Designing a minibinder against a guanylate cyclase domain-containing protein

The target was a guanylate cyclase domain-containing protein from Pseudonocardiaceae.

Target sequence: MDIEGFGDLRRNNTNQARTRHGLYGAMQNAFDAACIPWTSCRREDRGDGVLILAPASVPKTLFADRLPGTLLDALVRHNRTHPTEEQIRLRLALHAGEITYDDHGVTASSIILTYRLLDAPVLKNALALSSGVLAVVGSAWFFDEVIRHSELSGAASYRPAVVTHKETTARAWIRLLGPGPPDGVGTAERSAVAAPGPDAPQAAWGRD

Starting binder sequence: DEEYVILAFGIQTEEERERYQKRFKEKLASLDEEKAKKIIKYLSWLVDGEEDDEDFVDDEEFQKVLDKVDDAVDKE

Structure prediction before any mutation:
């Protein structure tokens, strides 16, 4: 490793650690503001991401009605007070199901499905091409049983999407959130959001 | 066996966002004009909530395009 390469590696490690610290702070603040008991949830660090398991005693509607908004607020606050290299744009996948622990951690088909949703190319591209900072994907089950039935969930803001994995196809629901319309986050911040670079996609999906 | 709400979080850095934007634009330029318009229309609907047309969601070729963009970004 040359001197320049060493300096870049050390700088990247510090930025990753600060960003992960910021993510945990934002998540905890968002959970607290949504009245979701942070200490009752199991948390498994996955490097640049986190798996969280909330027990059945926590009402599922809190994750539909409150958490997306409180998480957006926490991310906006974090990004306003941190440098560019510590900015957080976040994907969140929501599902529910039975969980079985083993010697290597938690393993279940429901967790596997949740990660298929989180890692879906449509979700990653949608977030990257939006001006928002949060992309939420709900499983068909979670949308149909929780989000669709709640008047406070913003169900109308979710769009259906198809997620394909190893020739298995599943329907999911995606919602983009960030400073600006259409989710009721203050529109006054839209002009402060930097436009995508000169090679950004055309106005049809870069409306900020 | 207990039931849980399952939340999986993943960070997209600004660097990664720029790579997705670049690779997506490159992939669109490699497609015929009609296919590119269809993909742009679907993503505009998904991102900005414009015209609702769920028929785009079932297009297997659209999924393959996004898979290729994702693969290109992951190789970087």
């Amino acid at each position: 490793m040359d001197i320049e390469g060493f300096g870049d590696l050390r700088r990247n490690n510090t930025n990753q650690a600060r960003t992960r610290h910021g993510l945990y702070g934002a998540m905890q603040n968002a959970f607290d503001a949504a009245c979701i008991p942070w200490t009752s949830c199991r948390r498994e660090d996955r490097g640049d991401g986190v798996l969280i398991l909330a027990p059945a005693s926590v009402p599922k509607t809190l994750f539909a009605d409150r958490l997306p908004g409180t998480l957006l607020d926490a991310l906006v606050r974090h990004n306003r007070t941190h440098p560019t290299e510590e900015q957080i744009r976040l994907r969140l996948a929501l599902h529910a199901g039975e969980i079985t622990y083993d010697d290597h951690g938690v393993t279940a088909s429901s967790i596997i499905l949740t990660y298929r949703l989180l890692d879906a190319p449509v979700l990653k591209n949608a977030l990257a091409l939006s001006s928002g900072v949060l992309a939420v994907v709900g499983s068909a089950w979670f949308f149909d049983e929780v989000i669709r039935h709640s008047e406070l969930s913003g169900a109308a803001s979710y769009r259906p999407a198809v997620v394909t994995h190893k020739e298995t196809t599943a329907r999911a629901w995606i919602r983009l959130l960030g400073p600006g319309p259409p989710d009721g986050v203050g529109t006054a911040e839209r002009s402060a959001v930097a436009a995508p670079g000169p090679d950004a996609p055309q106005a049809a999906w870069g409306r900020d | 066996d207990e039931e849980y709400v399952i939340l999986a979080f993943g960070i997209q850095t600004e660097e990664e966002r720029e790579r997705y934007q670049k690779r997506f634009k490159e992939k669109l330029a490699s497609l015929d004009e009609e296919k590119a318009k269809k993909i742009i229309k679907y993503l505009s609907w998904l991102v900005d909530g414009e015209e609702d047309d769920e028929d785009f969601v079932d297009d297997e070729e659209f999924q393959k395009v996004l898979d290729k963009v994702d693969d290109a970004v992951d190789k970087e």

All structures here were computed, and every verdict on binding came from a prediction of the interface rather than a measurement.

The first design combined Q12L, L46A and E54K in the binder, and was a poorer predicted binder than the start. Leucine 12, on the binder's strand, kept its backbone pairing with target R89 but could not make glutamine's hydrogen bonds to the target backbone at K124 and A128. Alanine 46, in the second helix, gave up packing against target R159 and I174, while lysine 54, in a loop, only grazed the target. Either loss could have mattered.

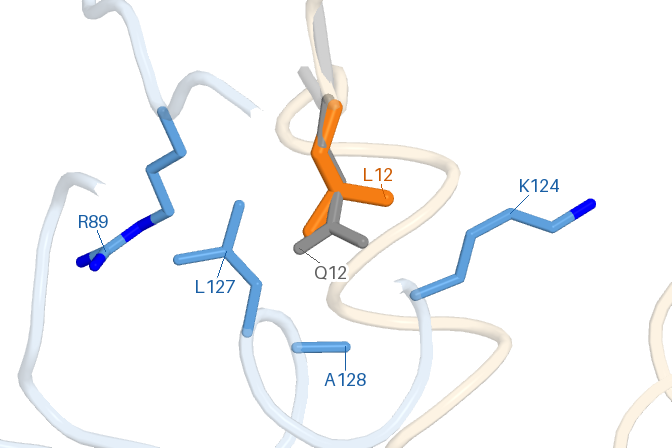
Q12L beside target R89, K124, L127 and A128, with the old side chain gray, the new one orange and target residues blue. Only one of the repeated predictions is pictured each time, with dashes for its possible hydrogen bonds; the discussion ignores those that don't recur across predictions.

V5I, also on the strand, was predicted to be harmless but no help. Isoleucine still lay against target K60 and F63, trading contact with F142 for A54. The site seemed to accept either branched hydrophobic residue, and the start remained the running best.

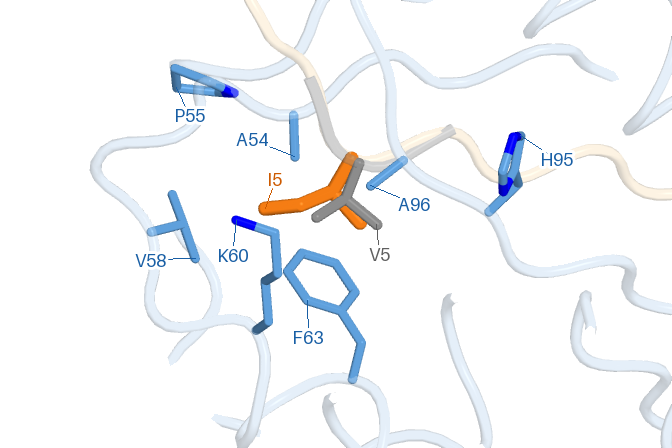
V5I among target A54, K60, F63 and their neighbours.

L7V was predicted to stabilize the complex, and became the running best. The smaller side chain kept target F63 and L94 and the backbone pairing with I52, but no longer packed against I52 or L92. Binder F9 now reached target F31. Valine favors strand geometry and may have let this segment settle more comfortably.

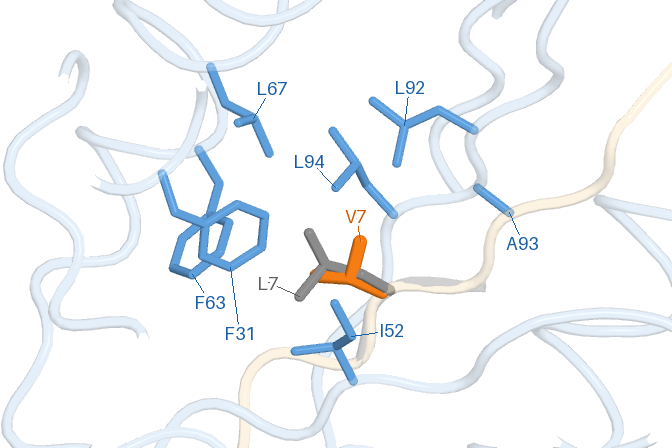
L7V with target I52, F63, L92 and L94.

With F9L, F24V and W45D added, the binder was far less likely to bind, by the model. Leucine 9 reached less of the hydrophobic pocket beside the strand, losing target F31 and L71. Valine 24, in the first helix, kept target L129 and added N125. Aspartate 45, in the second helix, exchanged tryptophan's packing on target R159 and P160 for a salt bridge to R159. Lost aromatic bulk was a plausible cause, though no single replacement could be blamed.

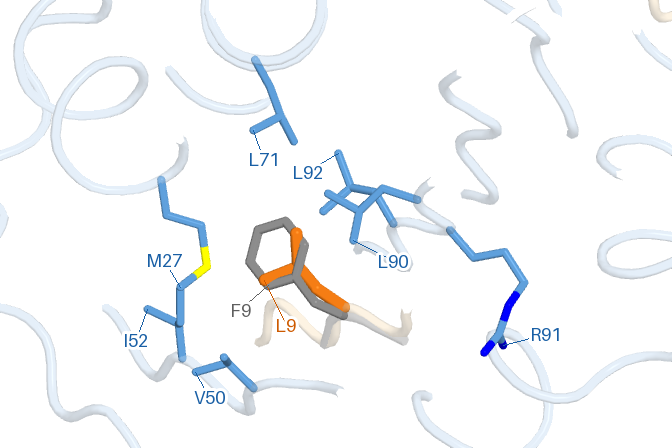
F9L in the pocket of target M27, I52, L71, L90 and L92.

D48N, in the binder's second helix, left predicted binding about the same and was not kept. The aspartate had no steady partner, and asparagine merely brushed target V193, A194 and W205, so this charge appeared dispensable.

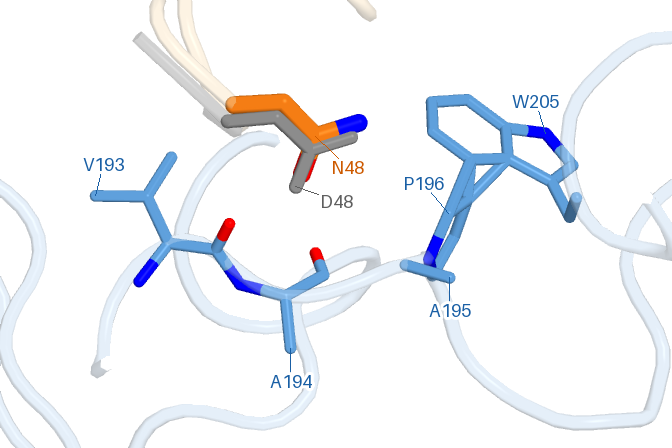
Binder D48N near target V193, A194 and W205.

The next design, L46M, was predicted to bind more weakly. Methionine retained target I174 and added R159, while binder Q21 lost target L129. The contacts offered no clear explanation, although a flexible methionine may cost more to hold in place than leucine.

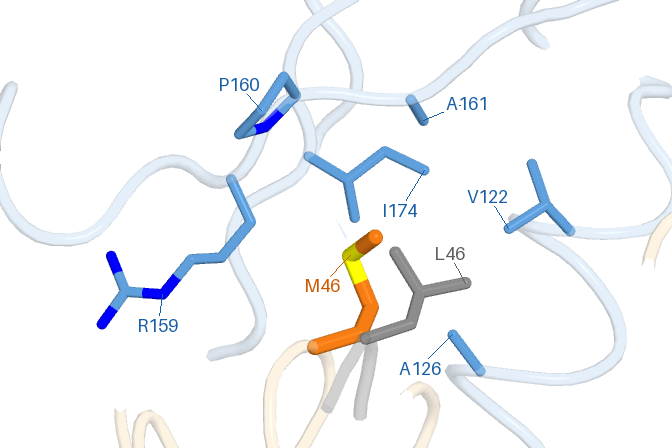
L46M next to target R159 and I174.

Q63L, in the third helix, was predicted to destabilize the complex severely. Glutamine had only skimmed target V162 and T164, whereas leucine packed against V162. Elsewhere, binder Y20 lost target N125, and binder Q21 and L43 lost target L129. The helices may have shifted, but the local contacts did not explain so large a decline.

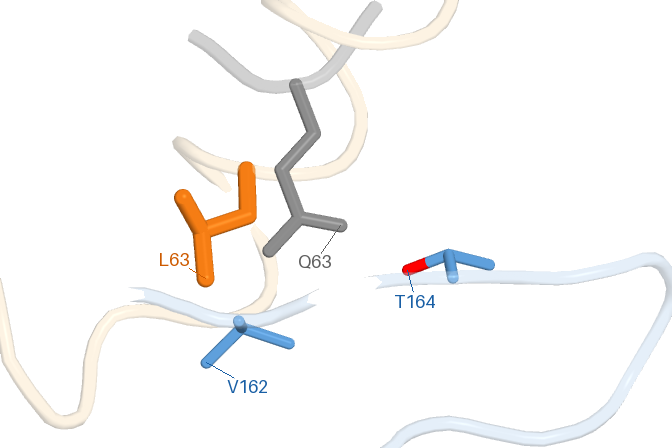
Q63L facing target V162 and T164.

R17M made a much poorer predicted binder. In the first helix, arginine had hydrogen-bonded to the backbone of target A128, despite lying near the like-charged R89. Methionine packed against target R89, L127 and A128 without that bond, and binder Q12 also lost its hold on A128. This site apparently preferred a charged, polar tip to a hydrophobic one.

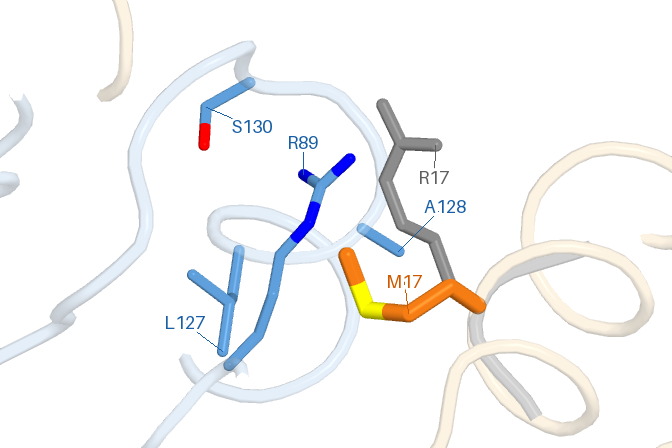
R17M beside target R89, L127, A128 and S130.

Together, F9M, G10S and D70L were predicted to be helpful, and joined L7V in the running best. On the strand, methionine 9 kept target M27, L90 and L92, gave up F31, I52 and L71, and added packing on V50. Serine 10 supplied a hydrogen bond to target D48 that glycine had lacked. In the third helix, leucine 70 replaced a salt bridge to target K124 with broader packing across P121, V122 and N125, a partly hydrophobic patch that plausibly suited it. The credit belonged to the set as a whole.

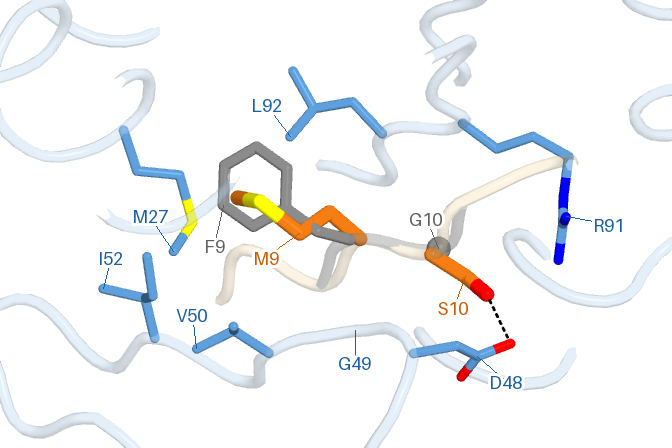
F9M and G10S with target M27, D48, V50, R91 and L92.

A design carrying Q12L, R17F and L70V was less likely to bind, by the model, than this new running best. Leucine 12 and phenylalanine 17 still packed on target R89 and A128, but their predecessors' hydrogen bonds to the target backbone at K124, A128 and S130 were gone. Valine 70 touched the same residues as leucine, so the two polar losses were the likelier cause.

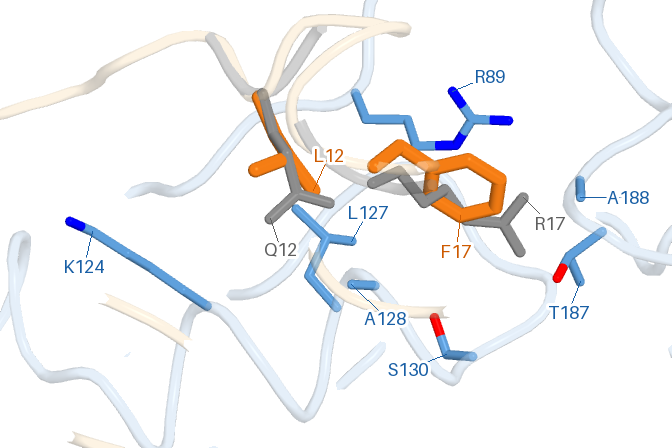
R17F and Q12L around target R89, K124, A128 and S130.

E14N made no real difference to predicted binding and was left behind. At this first-helix position, glutamate had scarcely met target R89, and asparagine formed a hydrogen bond to the backbone of target T84. An extra bond at the rim evidently added little.

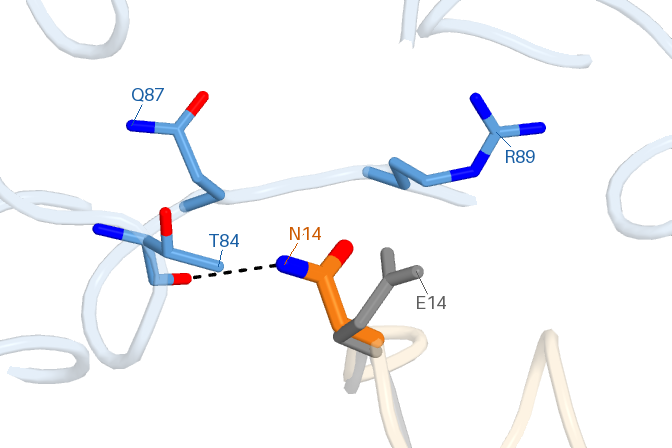
E14N near target T84, Q87 and R89.

R17K was predicted to be harmless, though arginine stayed in the running best. Lysine preserved the packing on target R89 and A128 without the hydrogen bonds to A128 and S130. Those bonds therefore seemed optional. Set beside methionine, this suggested that a long, positively charged side chain was what mattered.

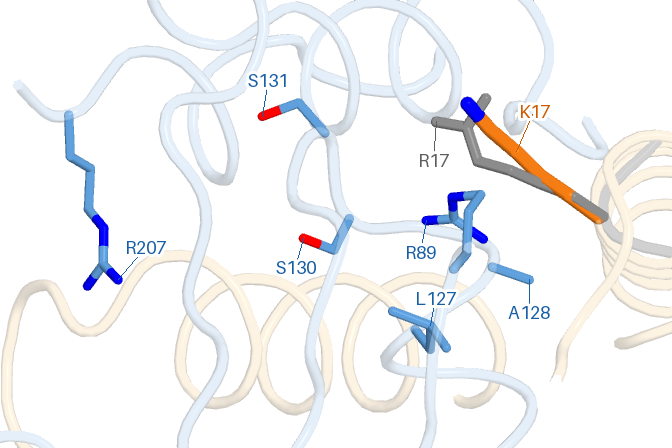
R17K alongside target R89, A128 and S130.

The combination of E2R, L28P and D71E was predicted to be harmful. Arginine 2 kept the strand's backbone bond to target I99, and glutamate 71, like aspartate, hardly reached target P121. Proline 28 gained contact with target W205, but binder L46 lost target I174 and binder D74 lost target P121. Proline lacks the backbone hydrogen a helix needs and may have distorted the first helix, although it was not tested alone.

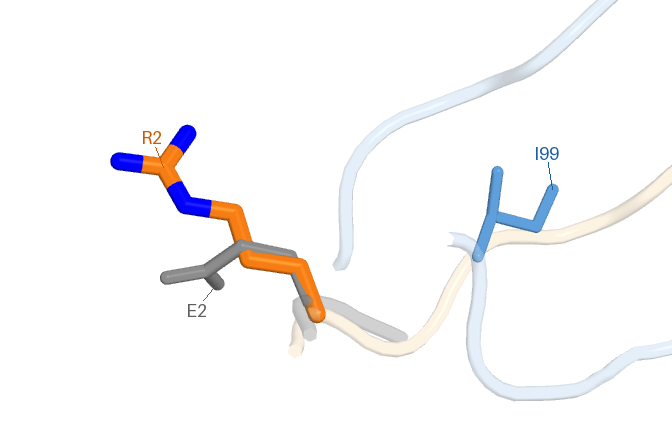
E2R next to target I99.

D1G, S10K and D71T together left the predicted stability of the complex essentially unchanged, and none was kept. Glycine 1 lost a hydrogen bond to target T100, and threonine 71 stayed at the margin of the interface. Lysine 10 traded serine's bond to target D48 for packing on D48 and L118 and a salt bridge to D119, but sat near the positive R91. Gains and losses may have cancelled.

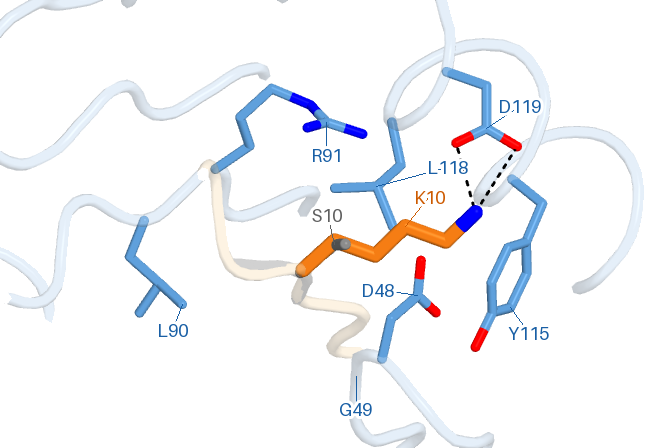
S10K among target D48, R91, L118 and D119.

A8V, R17L and E50R gave a design predicted to bind more weakly. On the strand, valine 8 extended alanine's packing on target Y115 to L51, A93, T114 and L118, which could have meant either filling or crowding. Loop residue 50 moved from target V193 to A195 and P196. Leucine 17 removed the positive charge and hydrogen bonds, and binder Q12 lost target A128, echoing R17M and making this replacement a reasonable suspect.

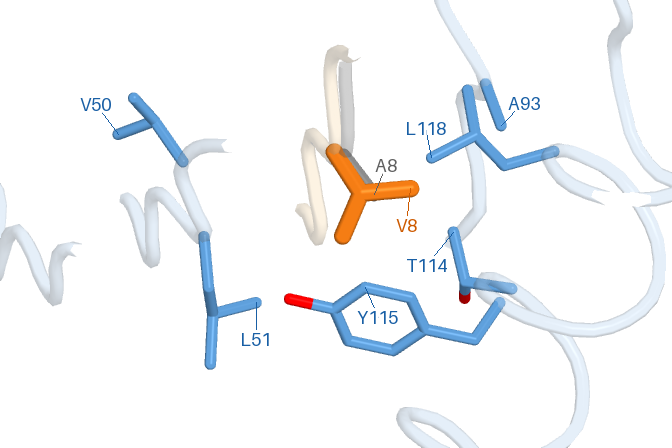
A8V against target L51, A93, T114, Y115 and L118.

E3S, E50D and Q63K were jointly predicted to destabilize the complex. Serine 3 lost the salt bridge to target K60 and the backbone pairing with A56, and binder E2 came unpaired from target I99. Aspartate 50 left target V193 for a backbone hydrogen bond to R159. Lysine 63 still packed on target V162 but brought a positive charge near R171, whose salt bridge to binder D58 disappeared. A frayed strand end and charge repulsion could both have contributed.

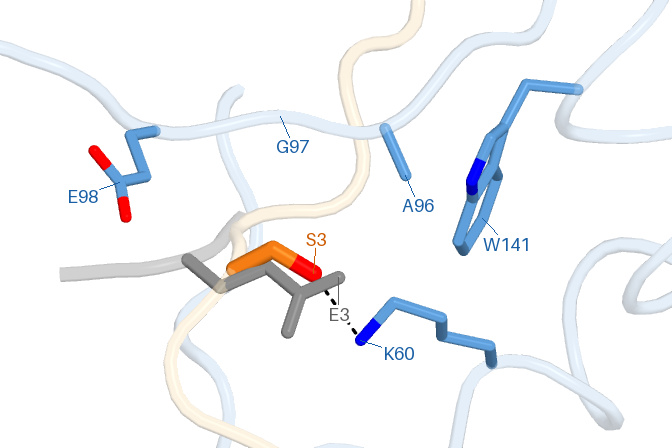
E3S near target K60, G97 and E98.

With Q21E, D58N and L70K, the binder was predicted to bind far more weakly. Glutamate 21, in the first helix, touched target L129 but lost glutamine's hydrogen bond to the A128 backbone carbonyl, to which a carboxylate cannot donate. Asparagine 58, in a loop, lost the salt bridge to target R171. Lysine 70 kept only target P121, giving up V122 and N125. Each replacement removed an interaction, and their shares could not be separated.

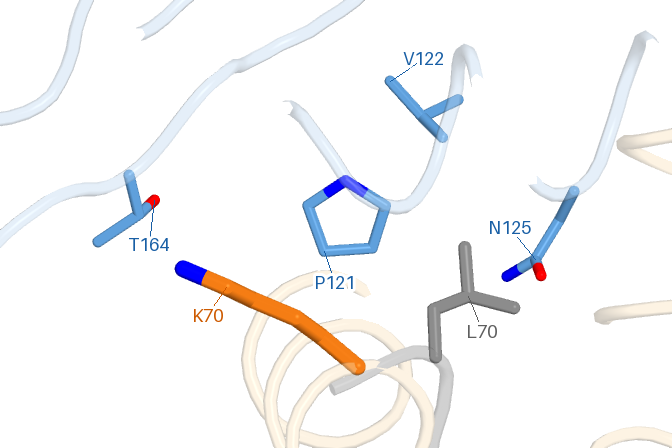
L70K by target P121, V122, N125 and T164.

The best design overall carried L7V, F9M, G10S and D70L. It was a better predicted binder than the start, with a confidently modelled interface.

Final binder sequence: DEEYVIVAMSIQTEEERERYQKRFKEKLASLDEEKAKKIIKYLSWLVDGEEDDEDFVDDEEFQKVLDKVLDAVDKE

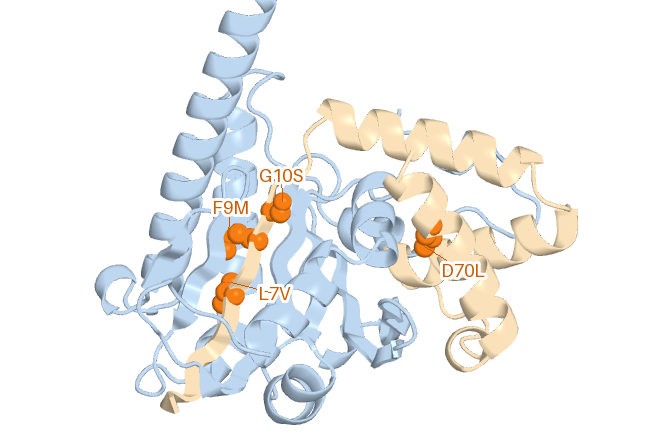
The final complex, with the target pale blue, the binder pale orange and side chains that differ from the start as orange spheres.

For this target, the predictions favored a binder strand paired with the target backbone from position 2 to 12, with Y4 and I6 supplying hydrophobic packing. They favored valine or isoleucine at 5 and valine over leucine at 7, both against target F63. The best design also had methionine at 9, serine at 10 and leucine at 70, which were supported only as a group.

On the binder's helices, the predictions favored arginine or lysine at 17, leucine over methionine at 46 and glutamine over leucine at 63. Evidence from combined replacements more tentatively supported keeping binder Q12 and Q21 as hydrogen-bond donors to the target backbone around A128, W45 against target R159 and P160, and the acidic E3 and D58 opposite target K60 and R171. The replacements to avoid were hydrophobic residues at 17, leucine at 63 and, less certainly, leucine at 12, lysine at 70 and proline within the first helix.